# Mutating a minibinder against a PsbP C-terminal domain-containing protein

The starting design is a helical minibinder of 68 residues that lies across several strands and loops of its target, a PsbP C-terminal domain-containing protein from an Elusimicrobiota bacterium.

Target sequence: MMKKVWWVVLAAAAASGCFMKKSEFTAYSLASAKFSVEYPAGWTVIENEAGFNPGVMFLAPPPQGKRAVRRSLTVDFYPKGNTQYSSIEDYVSSHTRPGPDRSSEPLKPAAVAGIAGQELVYRKPLPQSPEFAPKGTLVTKVRLFAANDGFFALADAVPEGSPADEGGAFAKLTASFKLAK

Starting design: MSFKEFAEEALEDFVEELEEKGKKLSDVSKEDLKYFVQRNFGPNPSGAEFLKSEKFSKLINDFKKRYR

Structure prediction before any mutation:
């Protein structure tokens, strides 16, 4: 293992210390779904309404103008017996149905918090409005894994053409995910 | 904040834009208002279900009454 490659202790450890003092990420926890994550500081936190599956959405600040589509990160928990998705497979099929300007990539293995799961990437057109809708496509990456007698979906949705995981926000979300005891 | 609170903020921002362009809320359909809220919920399945709910329909109707 790279131990103190040298004073990288000054560079790495000091940089680590500086990064901790200037953390760009904030902790969030949701008792009803027994998890915690970190998300970028300053993003808007929107919790799922009562009566829906437990979960949260983190919205990036609008890049420019109030009409701009905002990137979002979500954590959703679907307990066993929920009325929305009977399984991870049902979730996948529901989000990959064929249609105009829709596509998806083959599922691939992906882990979150040491739990084996799958990664789904799919594309859907933005909802259309004759007068006000910008044209475009949302690209959504989702990691799906079973836990806590149900399954989680951790998603990153961006307008097509966005930089890959700008700011490392999805990487941080999945790396910081923890099940609460 | 809640989905309802977020939807209200999105609608208020939209009214400001209409006023800047000299347009009236009465010139905008309920479907277009739903669209402005929906595009920020689009990737969230619970957000999508909220947009189908009676709670959201009431929010849109009350909003249009307030800003007609």
């Amino acid at each position: 293992m790279m131990k103190k490659v040298w004073w990288v202790v000054l560079a790495a450890a000091a940089a680590s210390g500086c990064f901790m003092k200037k953390s760009e990420f904030t902790a969030y926890s949701l008792a009803s779904a027994k998890f915690s994550v970190e998300y970028p500081a300053g993003w808007t936190v929107i919790e799922n309404e009562a009566g829906f599956n437990p979960g949260v959405m983190f919205l990036a600040p609008p890049p420019q103008g109030k009409r701009a589509v905002r990137r979002s990160l979500t954590v959703d928990f679907y307990p066993k017996g929920n009325t929305q998705y009977s399984s991870i497979e049902d979730y996948v099929s529901s989000h990959t149905r064929p249609g105009p300007d829709r596509s998806s990539e083959p599922l691939k293995p992906a882990a979150v918090a040491g739990i084996a799961g799958q990664e789904l990437v799919y594309r859907k057109p933005l909802p259309q409005s004759p007068e006000f809708a910008p044209k475009g496509t949302l690209v959504t990456k989702v990691r799906l894994f079973a836990a806590n007698d149900g399954f989680f979906a951790l998603a990153d949705a961006v307008p097509e053409g966005s930089p890959a995981d700008e700011g490392g926000a999805f990487a941080k979300l999945t790396a910081s995910f923890k099940l609460a005891k | 904040m809640s989905f309802k609170e977020f939807a209200e903020e999105a609608l208020e921002d939209f009214v400001e834009e209409l006023e800047e362009k000299g347009k009236k809320l009465s010139d905008v359909s309920k479907e277009d208002l739903k669209y402005f809220v929906q595009r920020n919920f689009g990737p969230n399945p619970s957000g999508a279900e909220f947009l189908k709910s009676e709670k959201f329909s009431k929010l849109i109707n009350d909003f249009k009454k307030r800003y007609r």

All structures and binding outcomes here are computational predictions and have not been measured experimentally.

The binder's M1 forms backbone hydrogen bonds with target V45 and E47. In its first helix, F3 rests against target I46, N48 and E49, and F6 against target I46 and L59. The second helix meets target R67 and the loop from P127 to F132. In the third, binder S46 hydrogen-bonds to target N48 and N53.

## N44S

What happens when the binder's loop residue N44 shrinks to serine? The mutant ranks about the same as the starting design, which stays in place. Asparagine sits against target M57 and T74, while serine only grazes them. A salt bridge appears elsewhere, between binder K23 and target E131, and may offset the looser fit.

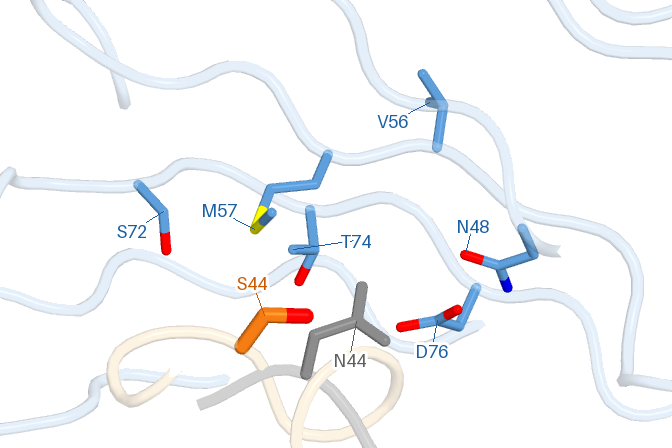
N44S, with the old side chain in gray, the new one in orange and target residues, including M57 and T74, in blue. Here and below, any dashes link polar atoms that lie close in one sampled model; the text goes by what most predictions agree on, which may be fewer bonds.

## L18Q and E49K

How does the binder fare with L18Q in its first helix and E49K in its third? Predicted binding is essentially unchanged, and neither mutation is kept. Glutamine gives up the leucine's faint contact with target F132. Lysine leans on target F52 as glutamate does, suggesting that this contact tolerates either charge.

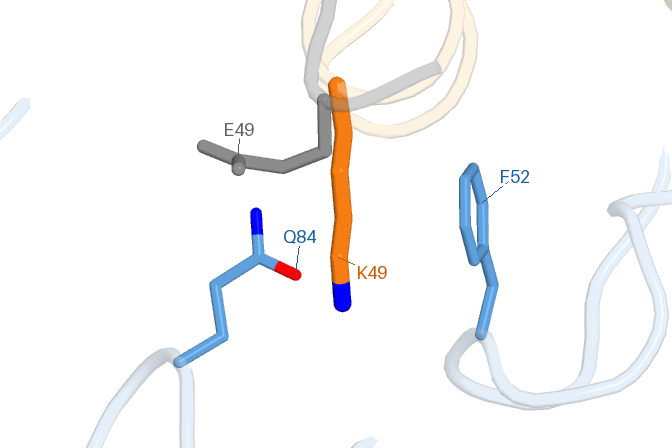
Binder mutation E49K beside target F52 and Q84.

## D13S

Does replacing D13 with serine in the first helix matter? The ranking hardly moves, so the starting design remains the best so far. Aspartate lies against target K66, which the smaller, neutral serine scarcely reaches. That contact appears to contribute little.

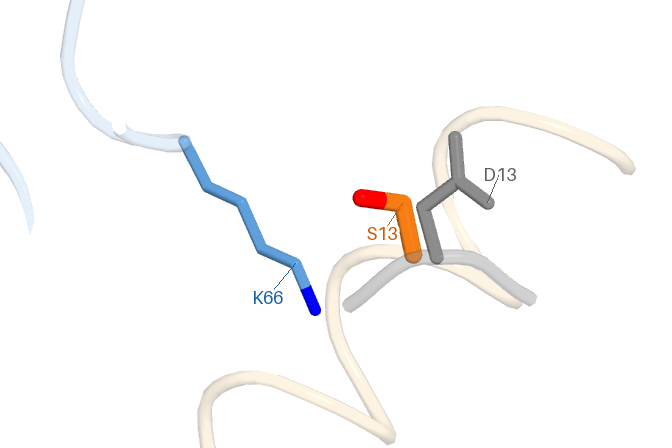
D13S next to target K66.

## F3M and N40L

What do F3M in the first helix and N40L in the second do together? They are predicted to boost binding, and this mutant becomes the best design so far. Methionine keeps the phenylalanine's contacts with target I46, N48 and E49, including the hydrogen bond from its backbone to E49. Leucine, like asparagine, only brushes target M57, L59 and R70.

Elsewhere, target E131 gains a salt bridge with binder K23 and is no longer close to the like charge of binder D32. A flexible methionine may fit more easily, or leucine may suit its partly nonpolar surroundings, but the two effects cannot be separated.

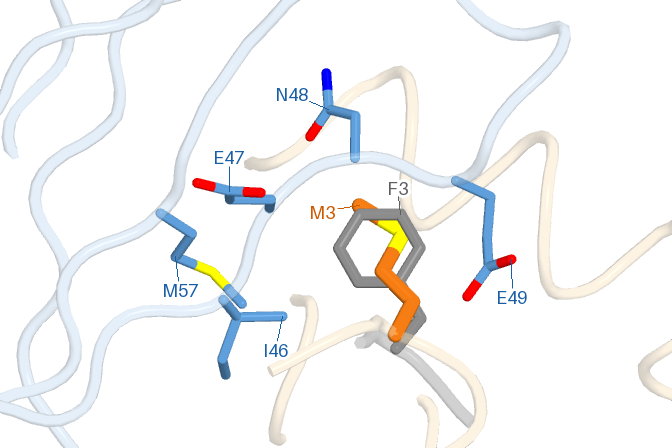
F3M among target I46, N48, E49 and M57.

## E20R and S46V

What follows from adding E20R and S46V? The mutant is expected to be a weaker binder and is set aside. Position 20, in the first helix, has no lasting target contact with either side chain. At position 46, valine touches target N48 and F52 but lacks the hydroxyl that bonds serine to target N48 and N53. Losing those polar interactions is the likelier cause.

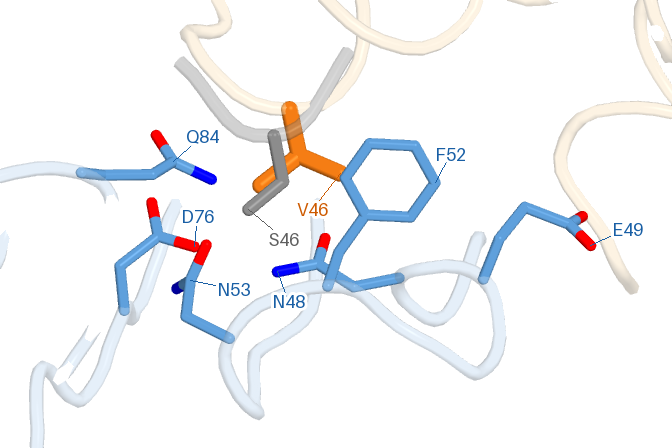
S46V with target N48, F52 and N53.

## F6M

Can methionine stand in for the binder's F6? This mutation is predicted to diminish binding, so phenylalanine stays. Methionine still reaches target I46 and L59 but loses T44, and the backbone of binder K4 no longer bonds to target E49. The broad, rigid ring probably covers this strand surface better than a slender chain can.

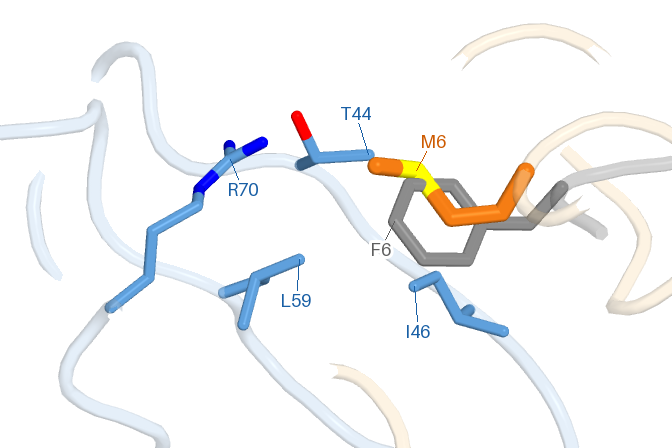
F6M facing target T44, I46 and L59.

## D13E

What if the binder's D13 is lengthened to glutamate? The mutant ranks level with the best design so far and is not adopted. The negative charge remains, yet contact with target K66 becomes marginal. Together with D13S, this suggests that little depends on touching that lysine.

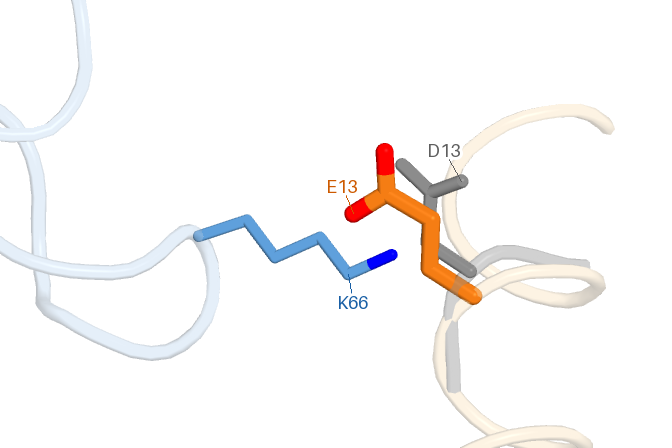
D13E alongside target K66.

## M3L and K55T

Where do M3L and the fourth-helix mutation K55T leave the design? It ranks worse, and both are dropped. Leucine retains contact with target I46 and E49, but loses target N48 and the backbone hydrogen bond to E49. Threonine removes the salt bridge that binder K55 makes with that same glutamate. Both mutations loosen the hold on one target loop, so either could be responsible.

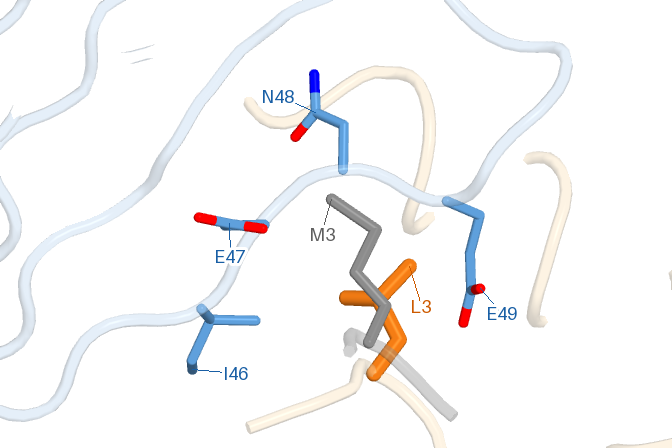
M3L near target I46, N48 and E49.

## K21Y and K23V

What comes of exchanging two binder lysines through K21Y and K23V? Predicted binding falls sharply, and the lysines are retained. At position 21, in the first helix, tyrosine turns a glancing contact with target F132 into a fuller one and hydrogen-bonds to target R67. In the following loop, valine abolishes the salt bridge from K23 to target E131. The lost charges may outweigh the gains, though the contacts alone do not explain so large a drop.

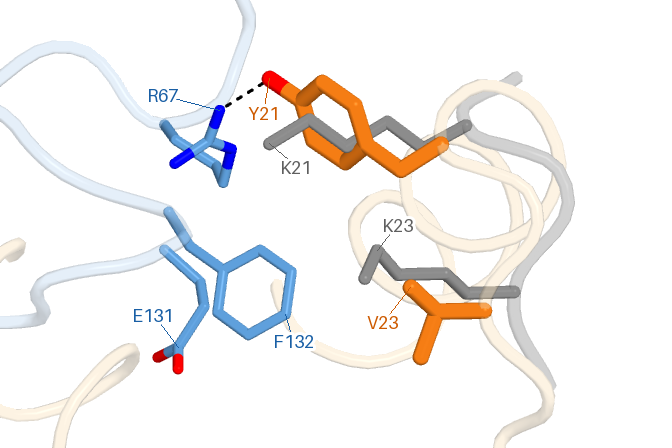
K21Y and K23V with target R67, E131 and F132.

## M3Y and R39Y

How do two tyrosines, M3Y and R39Y, affect the design? The pair is predicted to diminish binding and is not carried forward. Binder Y3 keeps the methionine's contacts and adds target M57. In the second helix, R39 here touches target P134, while tyrosine also reaches R67, A68 and V69 and bonds to the R67 backbone.

Meanwhile, binder Q38 parts from target P127, and binder P45 from target Y85. The rings may gain their local contacts at the expense of the fit elsewhere.

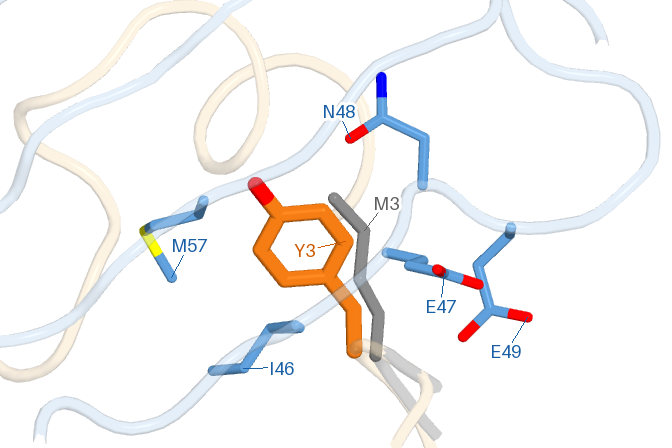
M3Y amid target I46, N48, E49 and M57.

## V28L and S46L

What is the effect of introducing leucines with V28L and S46L? The mutant ranks far worse and is discarded. Binder loop position 28 meets target F132 either way. Leucine at 46 lies against target N48 and F52 but forfeits the serine's hydrogen bonds, and binder Y35, P45 and F50 each lose contact with a target neighbor. As with valine, a nonpolar side chain seems ill suited to position 46, although neither is tried alone.

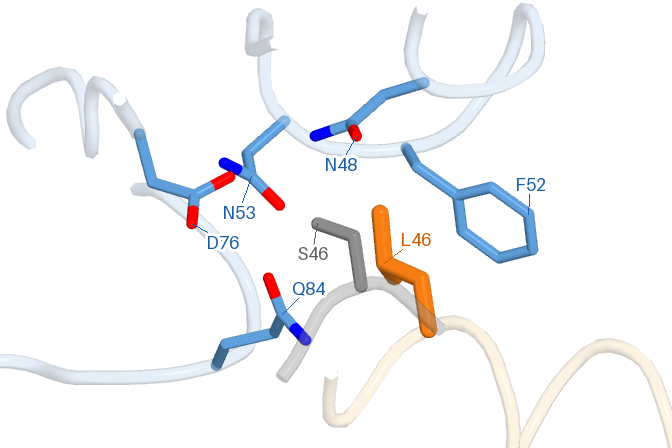
S46L beside target N48, F52, N53 and D76.

## S46N

How does asparagine compare with serine at binder position 46? S46N is predicted to boost binding greatly, giving a new best design so far. Asparagine stays against target N48 and trades the serine's hydrogen bonds to N48 and N53 for a bond to D76, on a target strand. Next door, the backbone of binder P45 gains a hydrogen bond to target Q84.

The longer amide plausibly carries a hydrogen-bond donor within reach of the aspartate. The gain comes even though binder Y35 loses contact with target Q128 and S129.

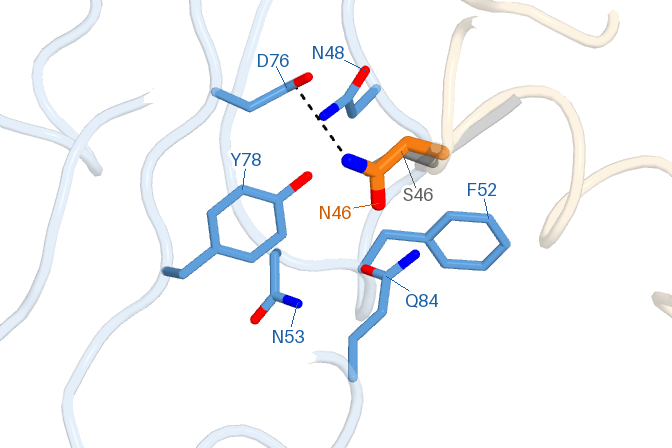
S46N surrounded by target N48, N53, D76 and Q84.

## M3Q

Does glutamine serve in place of the binder's M3? The mutant is expected to be a much weaker binder, so methionine remains. Glutamine touches the same target residues, I46, N48 and E49, and keeps the backbone hydrogen bond. Its polar amide may be a poor partner for the nonpolar I46. There are also losses farther away, including the bond from binder P45 to target Q84.

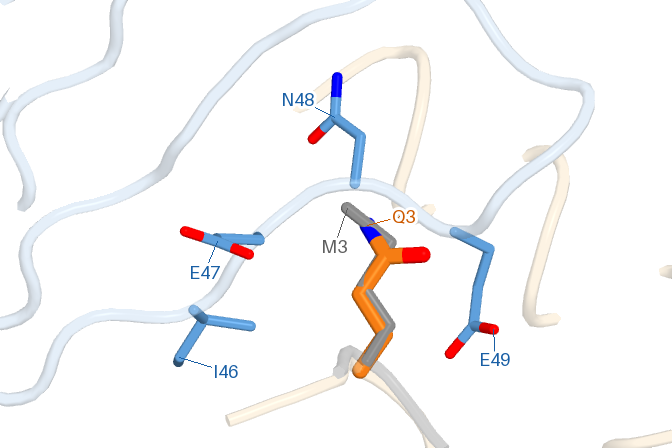
M3Q against target I46, N48 and E49.

## R39W and N46D

What happens when R39W is combined with N46D? The design ranks far worse, and neither mutation is kept. In the best design so far, R39 lies along target L126, P127 and A133 and bonds to the P127 backbone. Tryptophan loses that bond and spreads over target R67 to V69 and F132 to P134.

Aspartate at 46 bonds to target N48, but replaces the hydrogen bond to target D76 with a close approach of negative charges. Repulsion is a likely contributor, though the tryptophan may share the blame.

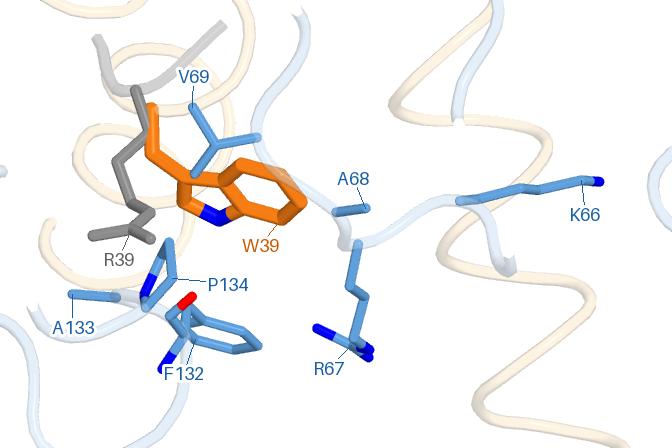
R39W with target R67, V69, F132 and P134.

## M3S and F6Y

How does the design respond to M3S and F6Y in its first helix? Binding is predicted to diminish greatly, and the mutant is dropped. Serine holds on to target E49 but no longer reaches I46 or N48. Tyrosine keeps target I46 and L59 while losing T44. Poorer coverage of this patch may explain the result, which a new salt bridge from binder E20 to target R67 does not rescue.

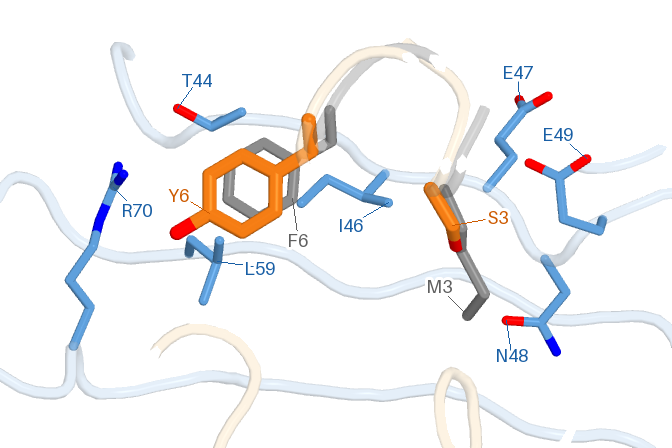
M3S and F6Y near target T44, I46, N48, E49 and L59.

## D32E and E49R

What do D32E in the binder's second helix and E49R in its third bring? The mutant is expected to be a stronger binder and becomes the best design so far. Both positions keep their partners, target F132 for 32 and target F52 for 49. Arginine can interact favorably with an aromatic ring, which might help. However, E32 sits near the like charge of target E131, and binder K23 loses its salt bridge there. The contacts leave the gain unexplained, and neither mutation can be credited alone.

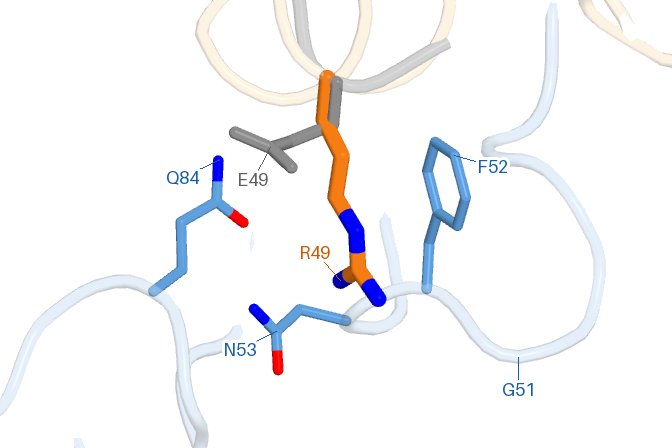
Binder mutation E49R by target G51, F52 and N53.

## S2T and Q38L

Do S2T near the binder's N-terminus and Q38L in its second helix make a difference? The mutant ranks worse and is not taken forward. Local contacts change little: position 2 still skims target I46, E47 and E49, and position 38 still rests on target P127. The cause may be indirect, since binder N46 leaves target N48 and D76 and bonds to Q84 instead.

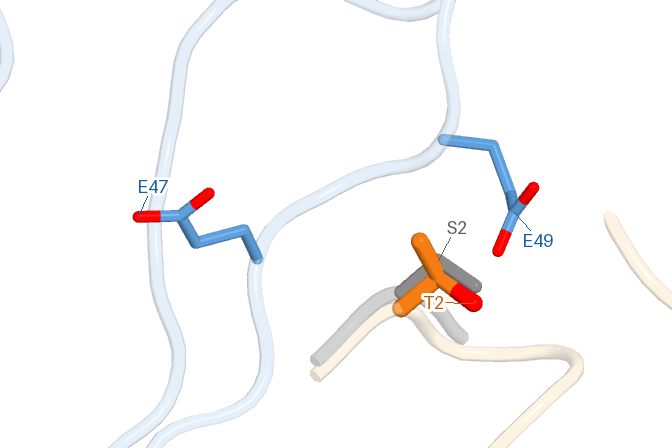
S2T next to target E47 and E49.

## M3Q and R39Y

What results from pairing M3Q with R39Y? This is expected to be a much weaker binder, so the best design so far stands. Binder Q3 adds hydrogen bonds to target E47, N48 and E49, while Y39 shifts toward target R67 and P134 and loses the arginine's bond to the P127 backbone. Because M3Q alone ranks far worse in an earlier design, it could account for much of the drop. Extra hydrogen bonds need not repay the cost of removing a polar group from water.

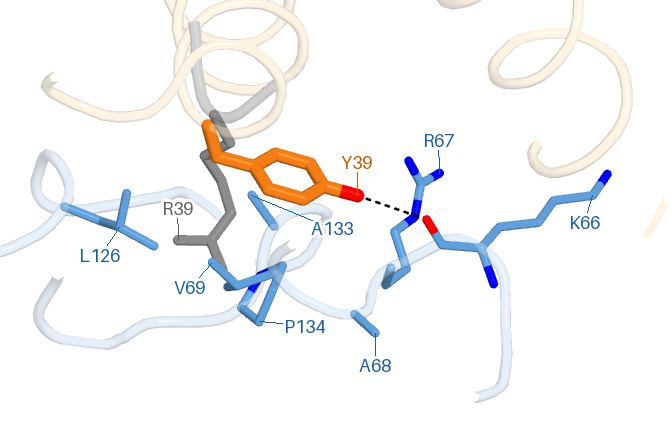
R39Y among target R67, L126, A133 and P134.

## The design with F3M, D32E, N40L, S46N and E49R

The best design overall carries these five mutations. It ranks far better than the start, and its interface is predicted with confidence.

Final sequence: MSMKEFAEEALEDFVEELEEKGKKLSDVSKEELKYFVQRLFGPNPNGARFLKSEKFSKLINDFKKRYR

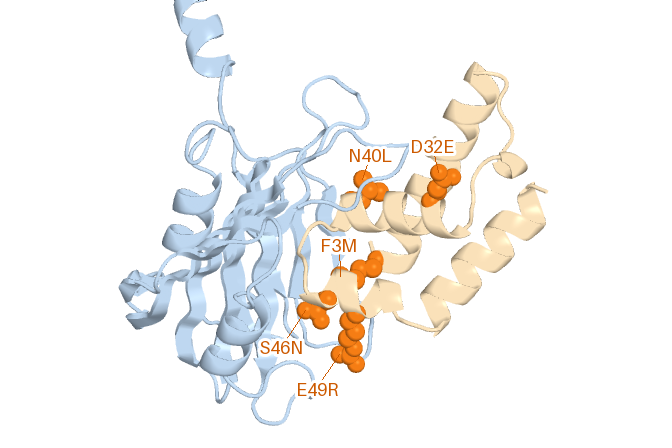
The whole final complex, with the target in pale blue, the binder in pale orange and side chains that differ from the start as orange spheres.

## What this target wants from a binder

Around target I46 and L59, the predictions favor nonpolar side chains of suitable shape: methionine at binder position 3 and phenylalanine at 6, beside the backbone pairing made by M1. At binder position 46 they favor a neutral hydrogen-bond donor that reaches target D76, and asparagine there gives the clearest gain from a single mutation.

Toward the target loop around P127, the preferred designs retain binder R39. They also keep K21, K23 and K55, the last paired with target E49, although all of these are replaced only in double mutants. Binder L40, E32 and R49 likewise have support only as members of pairs, while position 13 tolerates both replacements tried.

The predictions argue against glutamine at binder position 3 and methionine at 6. With less certainty, they disfavor nonpolar or acidic residues at 46 and aromatic rings at 39. Overall, they reward matching the chemistry of each target patch more reliably than simply adding contacts.